User: One lysine on this target meets several nanobody residues at once, including a pair of aspartates. What surrounds it? The target is an FeS cluster biogenesis domain-containing protein from Paenibacillus larvae, possibly just one domain of it.

Target sequence: MHLTITEAAERILSPLLQEPSTWLKLVYDIEGCGCAVDGVPTLWLVNECKPTDKIARGSSFDVLYNPKQEIFFEEDIKIDYSKDSKAFTLSSPNQIYSVSINLVNKKHIQN

Starting nanobody: EVQLVESGGGLVQAGGSLRLSCVASGIIIDNDAMAWYRQPPGNERDWVATIVNELTFYADSVKGRFTVSRDNAKNTLYLQMNSLEPEDTATYYCWDIDDVIWGQGTLVTVSS

In silico complex, binder last:
């Protein structure tokens, strides 16, 4: 998986990822929809790199993904931030996966 | 013409509270990605907090003590700082990430 992060997205993400034990993870989230083929791409901020995680190529940050979910994405993908819509976007040269992906903080799960 | 102006800094005793304001002019900051940074004397600039839409993120050193918020009617970003400690002494900067604009900073000094 080759993943590019644009300068606009990087400006928001960079300070978050400079904290100790902090990673960005690309997730294909199926629990929200209840259907595997209708899952949604989501960005997670996590405080753990699991042994089963892989690192995407081509970004200045270590972006984690589950290799079992790689089939939901094309080889070349891009994370951008649209200041017009105030949202992160995920796309490839061939399609737009989402015009508004969630950034979810999984570092500090509250009870 | 486009400016971010921080205010609310000053001298405060440890355990005290301050609220910083960042007033925007020439732009509307509704839903902009914005952040607070601080630069302790003689040190590099450190990230403090970020707000993206309604999501908030905090550096571990300030989590639970500081709260970032905004008031769209006043075009203002806030940083509520509670339980202040001497290591919180720094110049605090407001940053509009969307438009890549920095404020000039406001000095906070926390005495023991």

Reply: That lysine is the target's K86, numbering each chain sequentially rather than by an antibody scheme. It forms salt bridges with the binder's D32 and D98. The site also includes helical residues R11, I12, P15 and L16, and strand residues such as L45, F88 and L103. All structures and binding changes here come from computer modelling, and none is measured.

User: The binder's N53, in CDR2, hydrogen-bonds to the backbone of the target's K86. What does N53Y do?

Reply: It is expected to reduce affinity. Tyrosine rests against the target's K86 and A87 but loses the hydrogen bond, which the added packing apparently cannot repay.

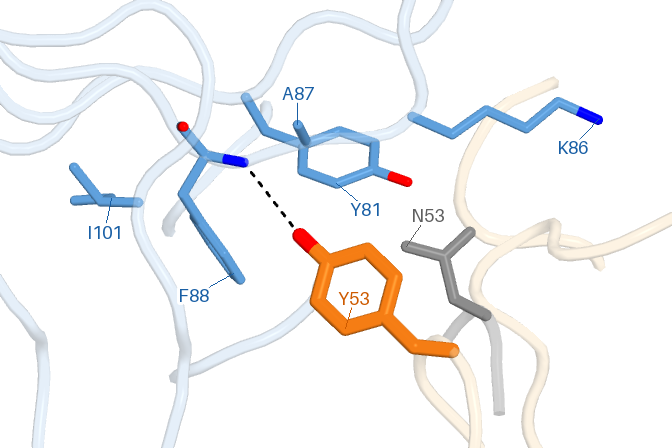
N53Y near the target's K86, A87 and F88, with the old side chain gray, the new one orange and target residues blue. Dashes in these pictures mark polar contacts in a single prediction; the discussion ignores those that don't recur across predictions.

User: N31, in CDR1, lies against the target's K86. What about N31S?

Reply: Predicted affinity holds steady. The smaller serine keeps that contact, so the amide seems dispensable.

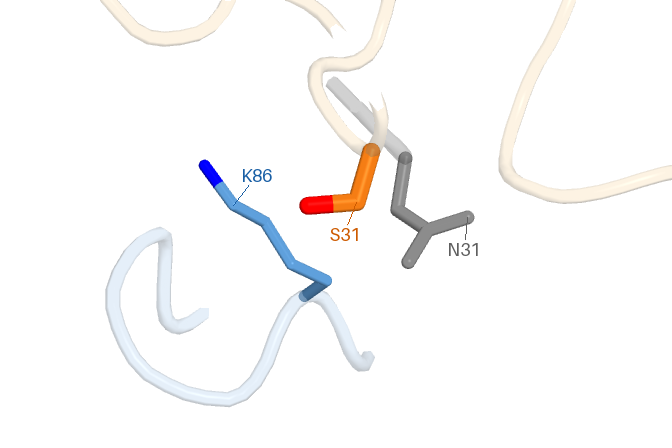
N31S beside the target's K86.

User: A33 in CDR1 touches the target's I12, while F57 in CDR2 covers its L16, L45, L103 and N105. How does A33V+F57D fare?

Reply: It comes out far behind in the prediction, with no reliable binding pose. A charge among three leucines is probably costly, and valine may crowd I12, but this candidate cannot separate the two.

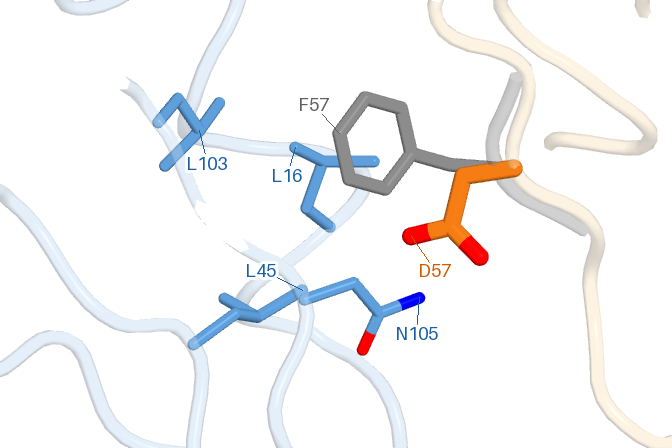
F57D laid onto the earlier design's pose, by the target's L16, L45, L103 and N105.

User: L55, in CDR2, only grazes the target's L103. And L55F?

Reply: It comes out level in the prediction. The ring reaches the target's N102, but laying a hydrophobic group on a polar loop residue probably earns little.

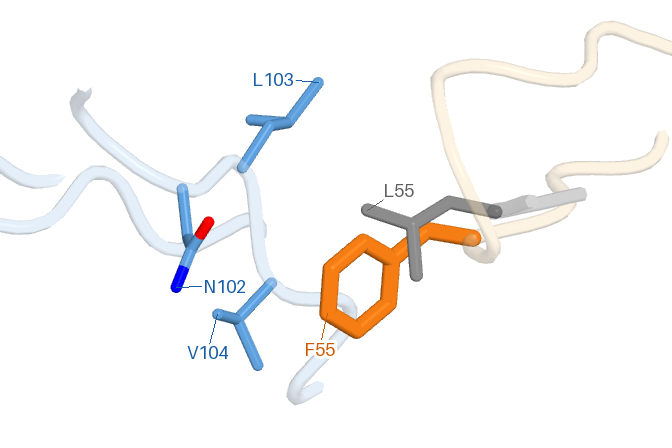
L55F near the target's N102, L103 and V104.

User: D98, in CDR3, leans on the target's K83 and pairs with K86. What happens with D98N?

Reply: Little change in affinity is expected. Asparagine gives up both contacts and settles against the target's Y81. That may compensate, or the salt bridge may simply be worth little.

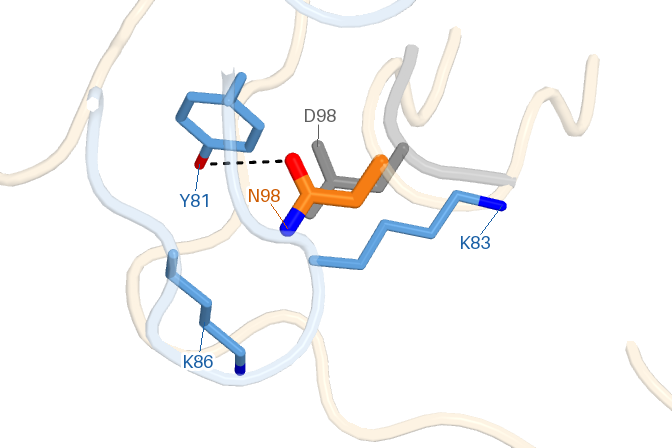
D98N among the target's Y81, K83 and K86.

User: Take F57Y+A59L. F57 sits on the target's leucine cluster, and A59 hardly reaches its E19.

Reply: The pair is expected to hurt. Tyrosine keeps all three leucines and hydrogen-bonds to the target's L103 backbone, but loses N105. L59 remains marginal. Burying a hydroxyl may cost more than the bond returns, though neither swap is isolated.

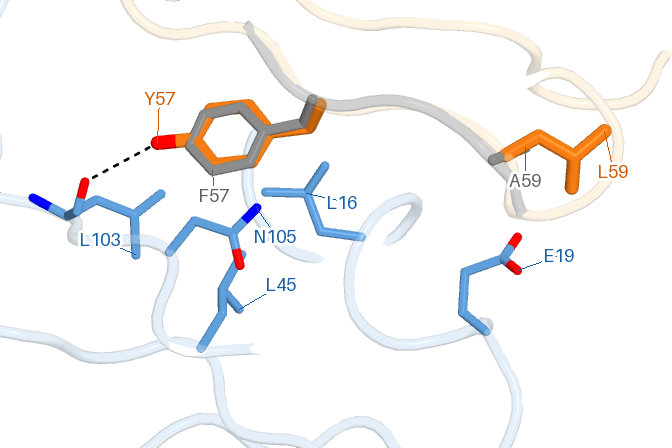
F57Y+A59L with the target's L16, E19, L45, L103 and N105.

User: What about A33Y alone, where alanine touches the target's I12?

Reply: It is expected to reduce affinity sharply, and the model finds no convincing pose. There is probably too little room against the helix for so large a ring.

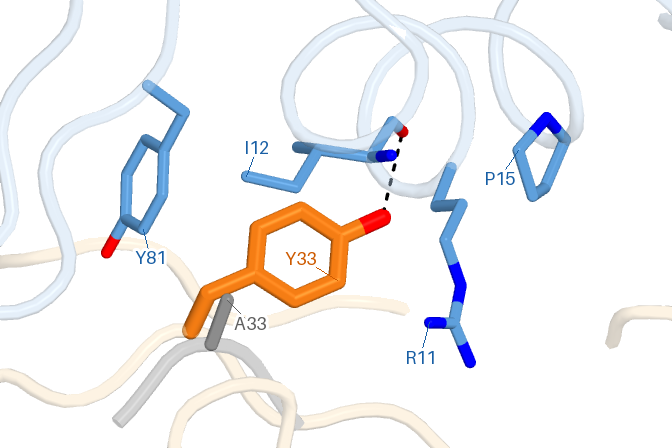
A33Y near the target's R11, I12, P15 and Y81.

User: How does L55Y change leucine's faint contact with the target's L103?

Reply: Predicted affinity stays about the same. Tyrosine spreads over the target's N102, L103 and V104, yet as with phenylalanine, covering more of this surface seems to add little.

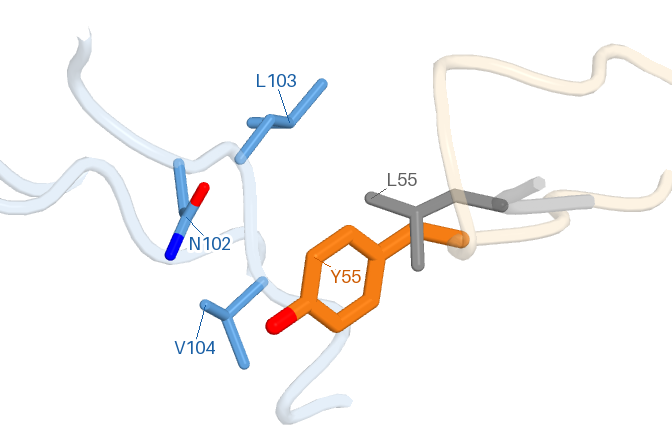
L55Y alongside the target's N102, L103 and V104.

User: And L55Q, replacing that same lightly engaged leucine?

Reply: It is expected to enhance affinity. Glutamine hydrogen-bonds to the target's N105 backbone, and the binder's V52 now meets the target's I12. The new bond, a better-seated CDR2 or both could explain the gain. This becomes the best design so far, and later candidates carry Q55.

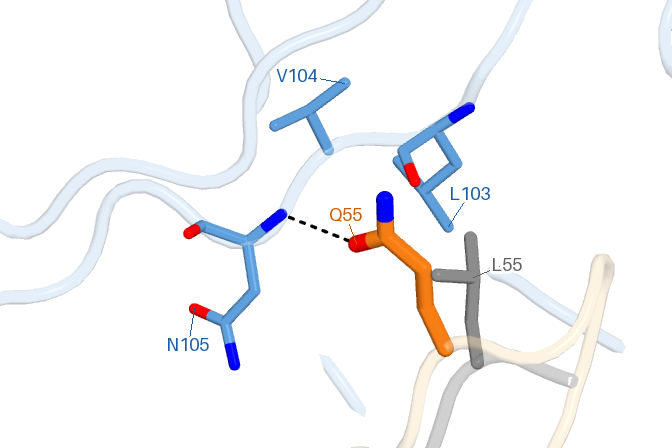
L55Q by the target's L103, V104 and N105.

User: With Q55 bonded to the target's N105 backbone, what does Q55N do?

Reply: The prediction is roughly a tie. The shorter amide loses that bond and just brushes the target's L103, and the V52 contact goes too. The contacts don't explain why this costs so little, which cautions against crediting the bond alone. Q55 stays.

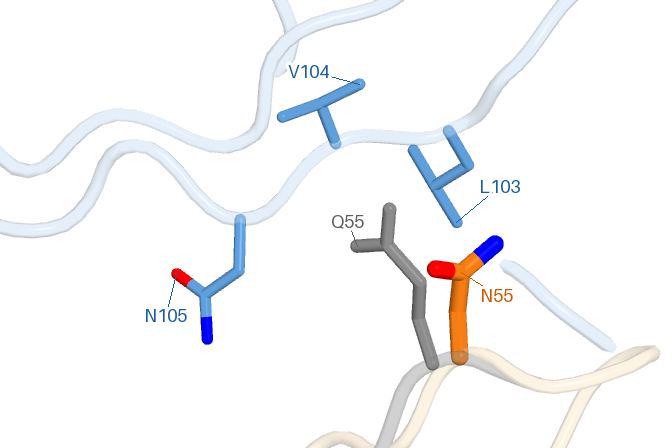
Q55N by the target's L103, V104 and N105.

User: N53 now only skims the target's K86 to F88 and I101 to L103, while F57 still covers the leucines and N105. What about N53R+F57P?

Reply: Together they are expected to hurt badly. Arginine hydrogen-bonds to the target's K86 backbone, but proline retains only L16. Lost hydrophobic packing and a distorted backbone are plausible causes, though arginine may share the blame.

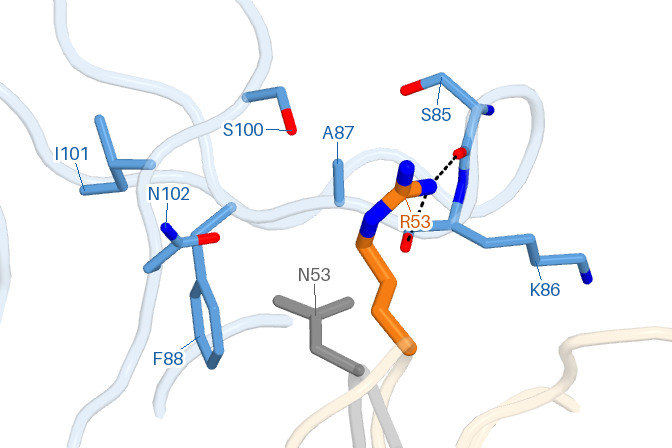
N53R near the target's K86, A87, F88 and I101.

User: What if F57T alone replaces the ring on those leucines?

Reply: It comes out far behind in the prediction, without a dependable pose. Threonine is small and partly polar, probably a poor partner for this greasy patch.

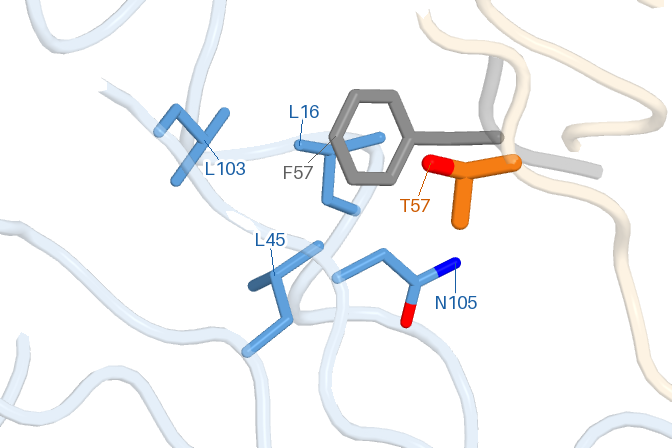
F57T by the target's L16, L45, L103 and N105.

User: N31 still touches the target's K86. How does N31S fare with Q55 present?

Reply: Again, no real change is predicted. Serine keeps the contact, suggesting it can stand in for asparagine in either background.

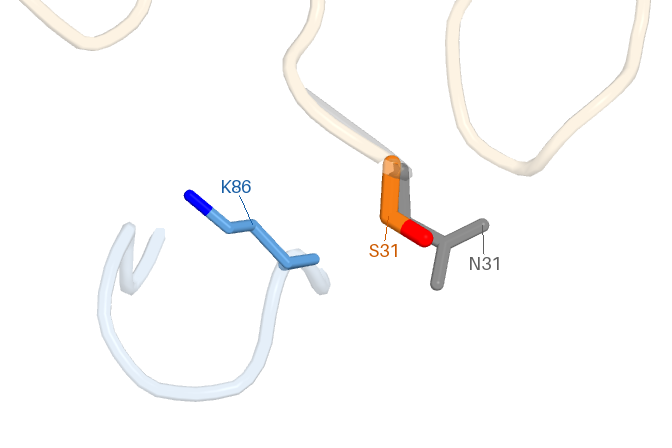
N31S next to the target's K86.

User: Then N31R+F57V, changing both that K86 contact and the ring on the leucines?

Reply: This candidate comes out even in the prediction. Arginine still lies against the target's K86, and valine keeps L16 and L45 while losing L103 and N105. Valine is about threonine's size, so being nonpolar may matter more than being aromatic, although arginine could be masking a loss. Neither swap is kept.

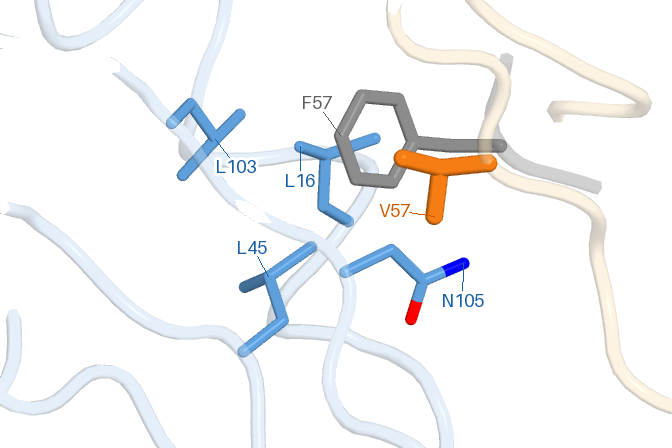
F57V with the target's L16, L45, L103 and N105.

User: N53 makes only glancing contacts around the target's A87 and I101. What does N53Q do?

Reply: It is expected to help. Glutamine packs against the target's A87 and F88 and hydrogen-bonds to the backbones of I101 and L103. One extra methylene apparently brings the amide within reach. The best design so far now carries Q53 and Q55.

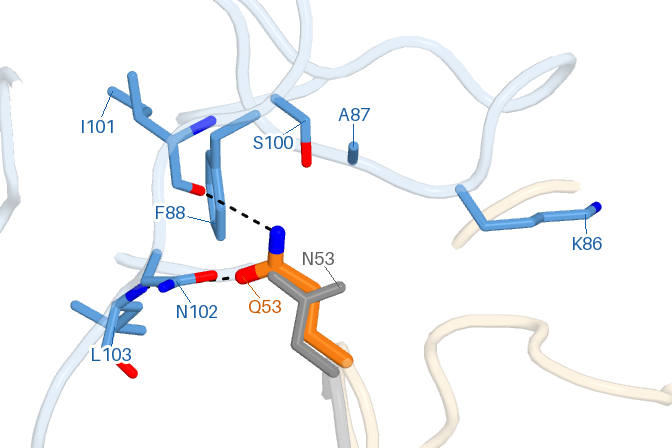
N53Q among the target's A87, F88, I101 and L103.

User: How about A33P, where alanine meets the target's I12?

Reply: It is expected to be neutral. Proline keeps I12 and adds the target's Y81, while the binder's D98 loses its salt bridge to K86. The compact ring seems to fit where tyrosine does not, but it isn't adopted.

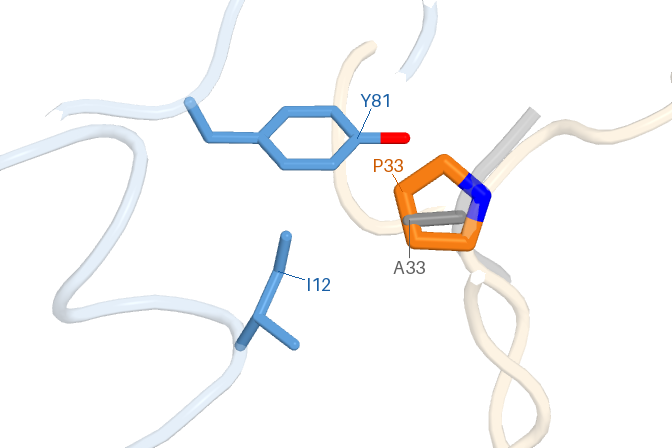
A33P near the target's I12 and Y81.

User: I97, in CDR3, rests on the target's R11 and I12. And I97V?

Reply: Predicted affinity hardly moves. Valine keeps both contacts, so isoleucine's extra carbon appears unnecessary.

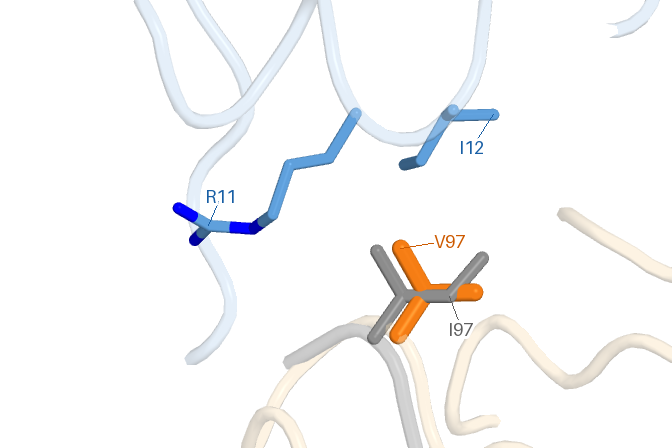
I97V against the target's R11 and I12.

User: D32 forms a salt bridge with the target's K86. What follows from D32G?

Reply: It draws level in the prediction. Glycine scarcely reaches the target's Y81 and K86. Within the binder, D98 loses its bridge too, and V52 and Q53 slip off the target's I12 and F88 respectively. Meanwhile the backbone of the binder's I28 bonds to K86, and Q55 touches the target's V104 and regains the N105 bond, which had lapsed. These shifts may cancel out. D32 stays.

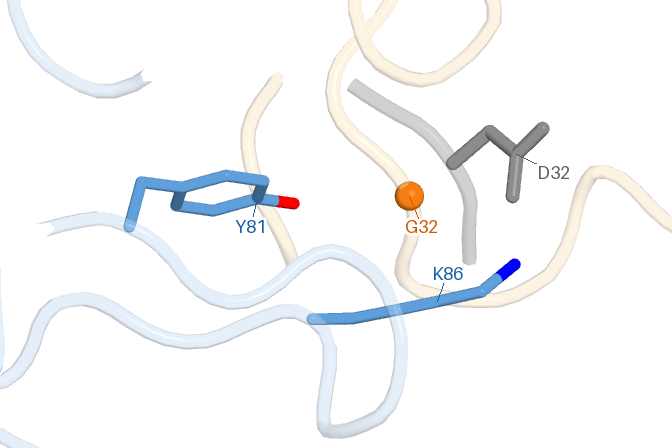
D32G near the target's Y81 and K86.

User: In CDR3, D99 forms a salt bridge with the target's K83, and V100 touches its R11. What about D99Y+V100L?

Reply: The pair is expected to enhance affinity, and both swaps are kept. Tyrosine loses the bridge and only brushes the target's K83 and K86, while leucine stays on R11. Leucine may fit arginine's aliphatic stem better, but the contacts don't settle the cause, and neither swap can take the credit alone.

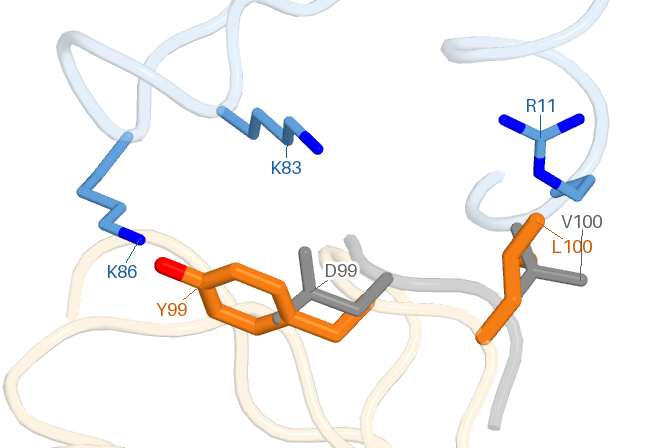
D99Y+V100L with the target's R11, K83 and K86.

User: Which design is best overall?

Reply: The one carrying N53Q+L55Q+D99Y+V100L. It comes out far ahead of the start in the prediction, with a confidently modelled interface. In that model Q53 keeps its bond to the target's I101 but not L103, and Q55 makes no substantial contact, so individual hydrogen bonds deserve caution.

Final sequence: EVQLVESGGGLVQAGGSLRLSCVASGIIIDNDAMAWYRQPPGNERDWVATIVQEQTFYADSVKGRFTVSRDNAKNTLYLQMNSLEPEDTATYYCWDIDYLIWGQGTLVTVSS

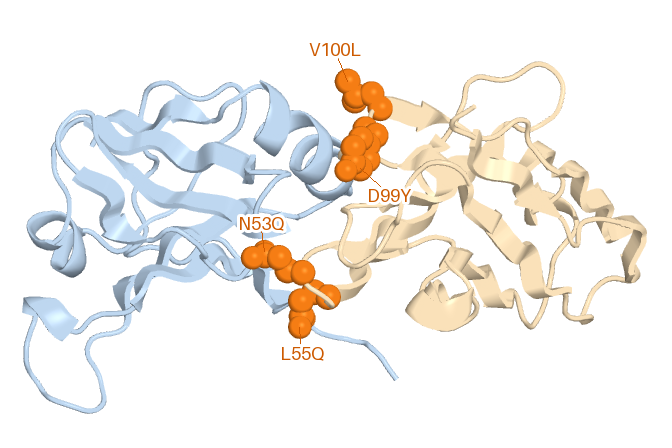
The final complex, with the target pale blue, the binder pale orange and side chains that differ from the start as orange spheres.

User: So what does this target want from a binder?

Reply: The predictions favor a hydrophobic core with well-placed amides beside it. Binder position 57 should offer a nonpolar side chain to the target's L16, L45 and L103. Phenylalanine serves, and valine is tolerated alongside N31R. Position 33 suits a compact residue, alanine or proline, against the target's I12. The binder's W47, V52, W95, I97 and L100 cover the rest of that helix, though the first three are never varied.

Glutamine is favored at binder position 53, where it reaches the target's backbone around I101. It is also favored over leucine at 55, where asparagine does about as well and aromatic rings add nothing.

The salt bridges to the target's lysines look negotiable. The binder's D32 and D98 can each be replaced at little predicted cost, and Y99 with L100 is preferred to the original pair. Position 31 is permissive too.

The predictions argue against tyrosine at binder positions 33 and 53, and threonine at 57. Aspartate, proline and tyrosine at 57 are also suspect, though each appears only alongside another swap.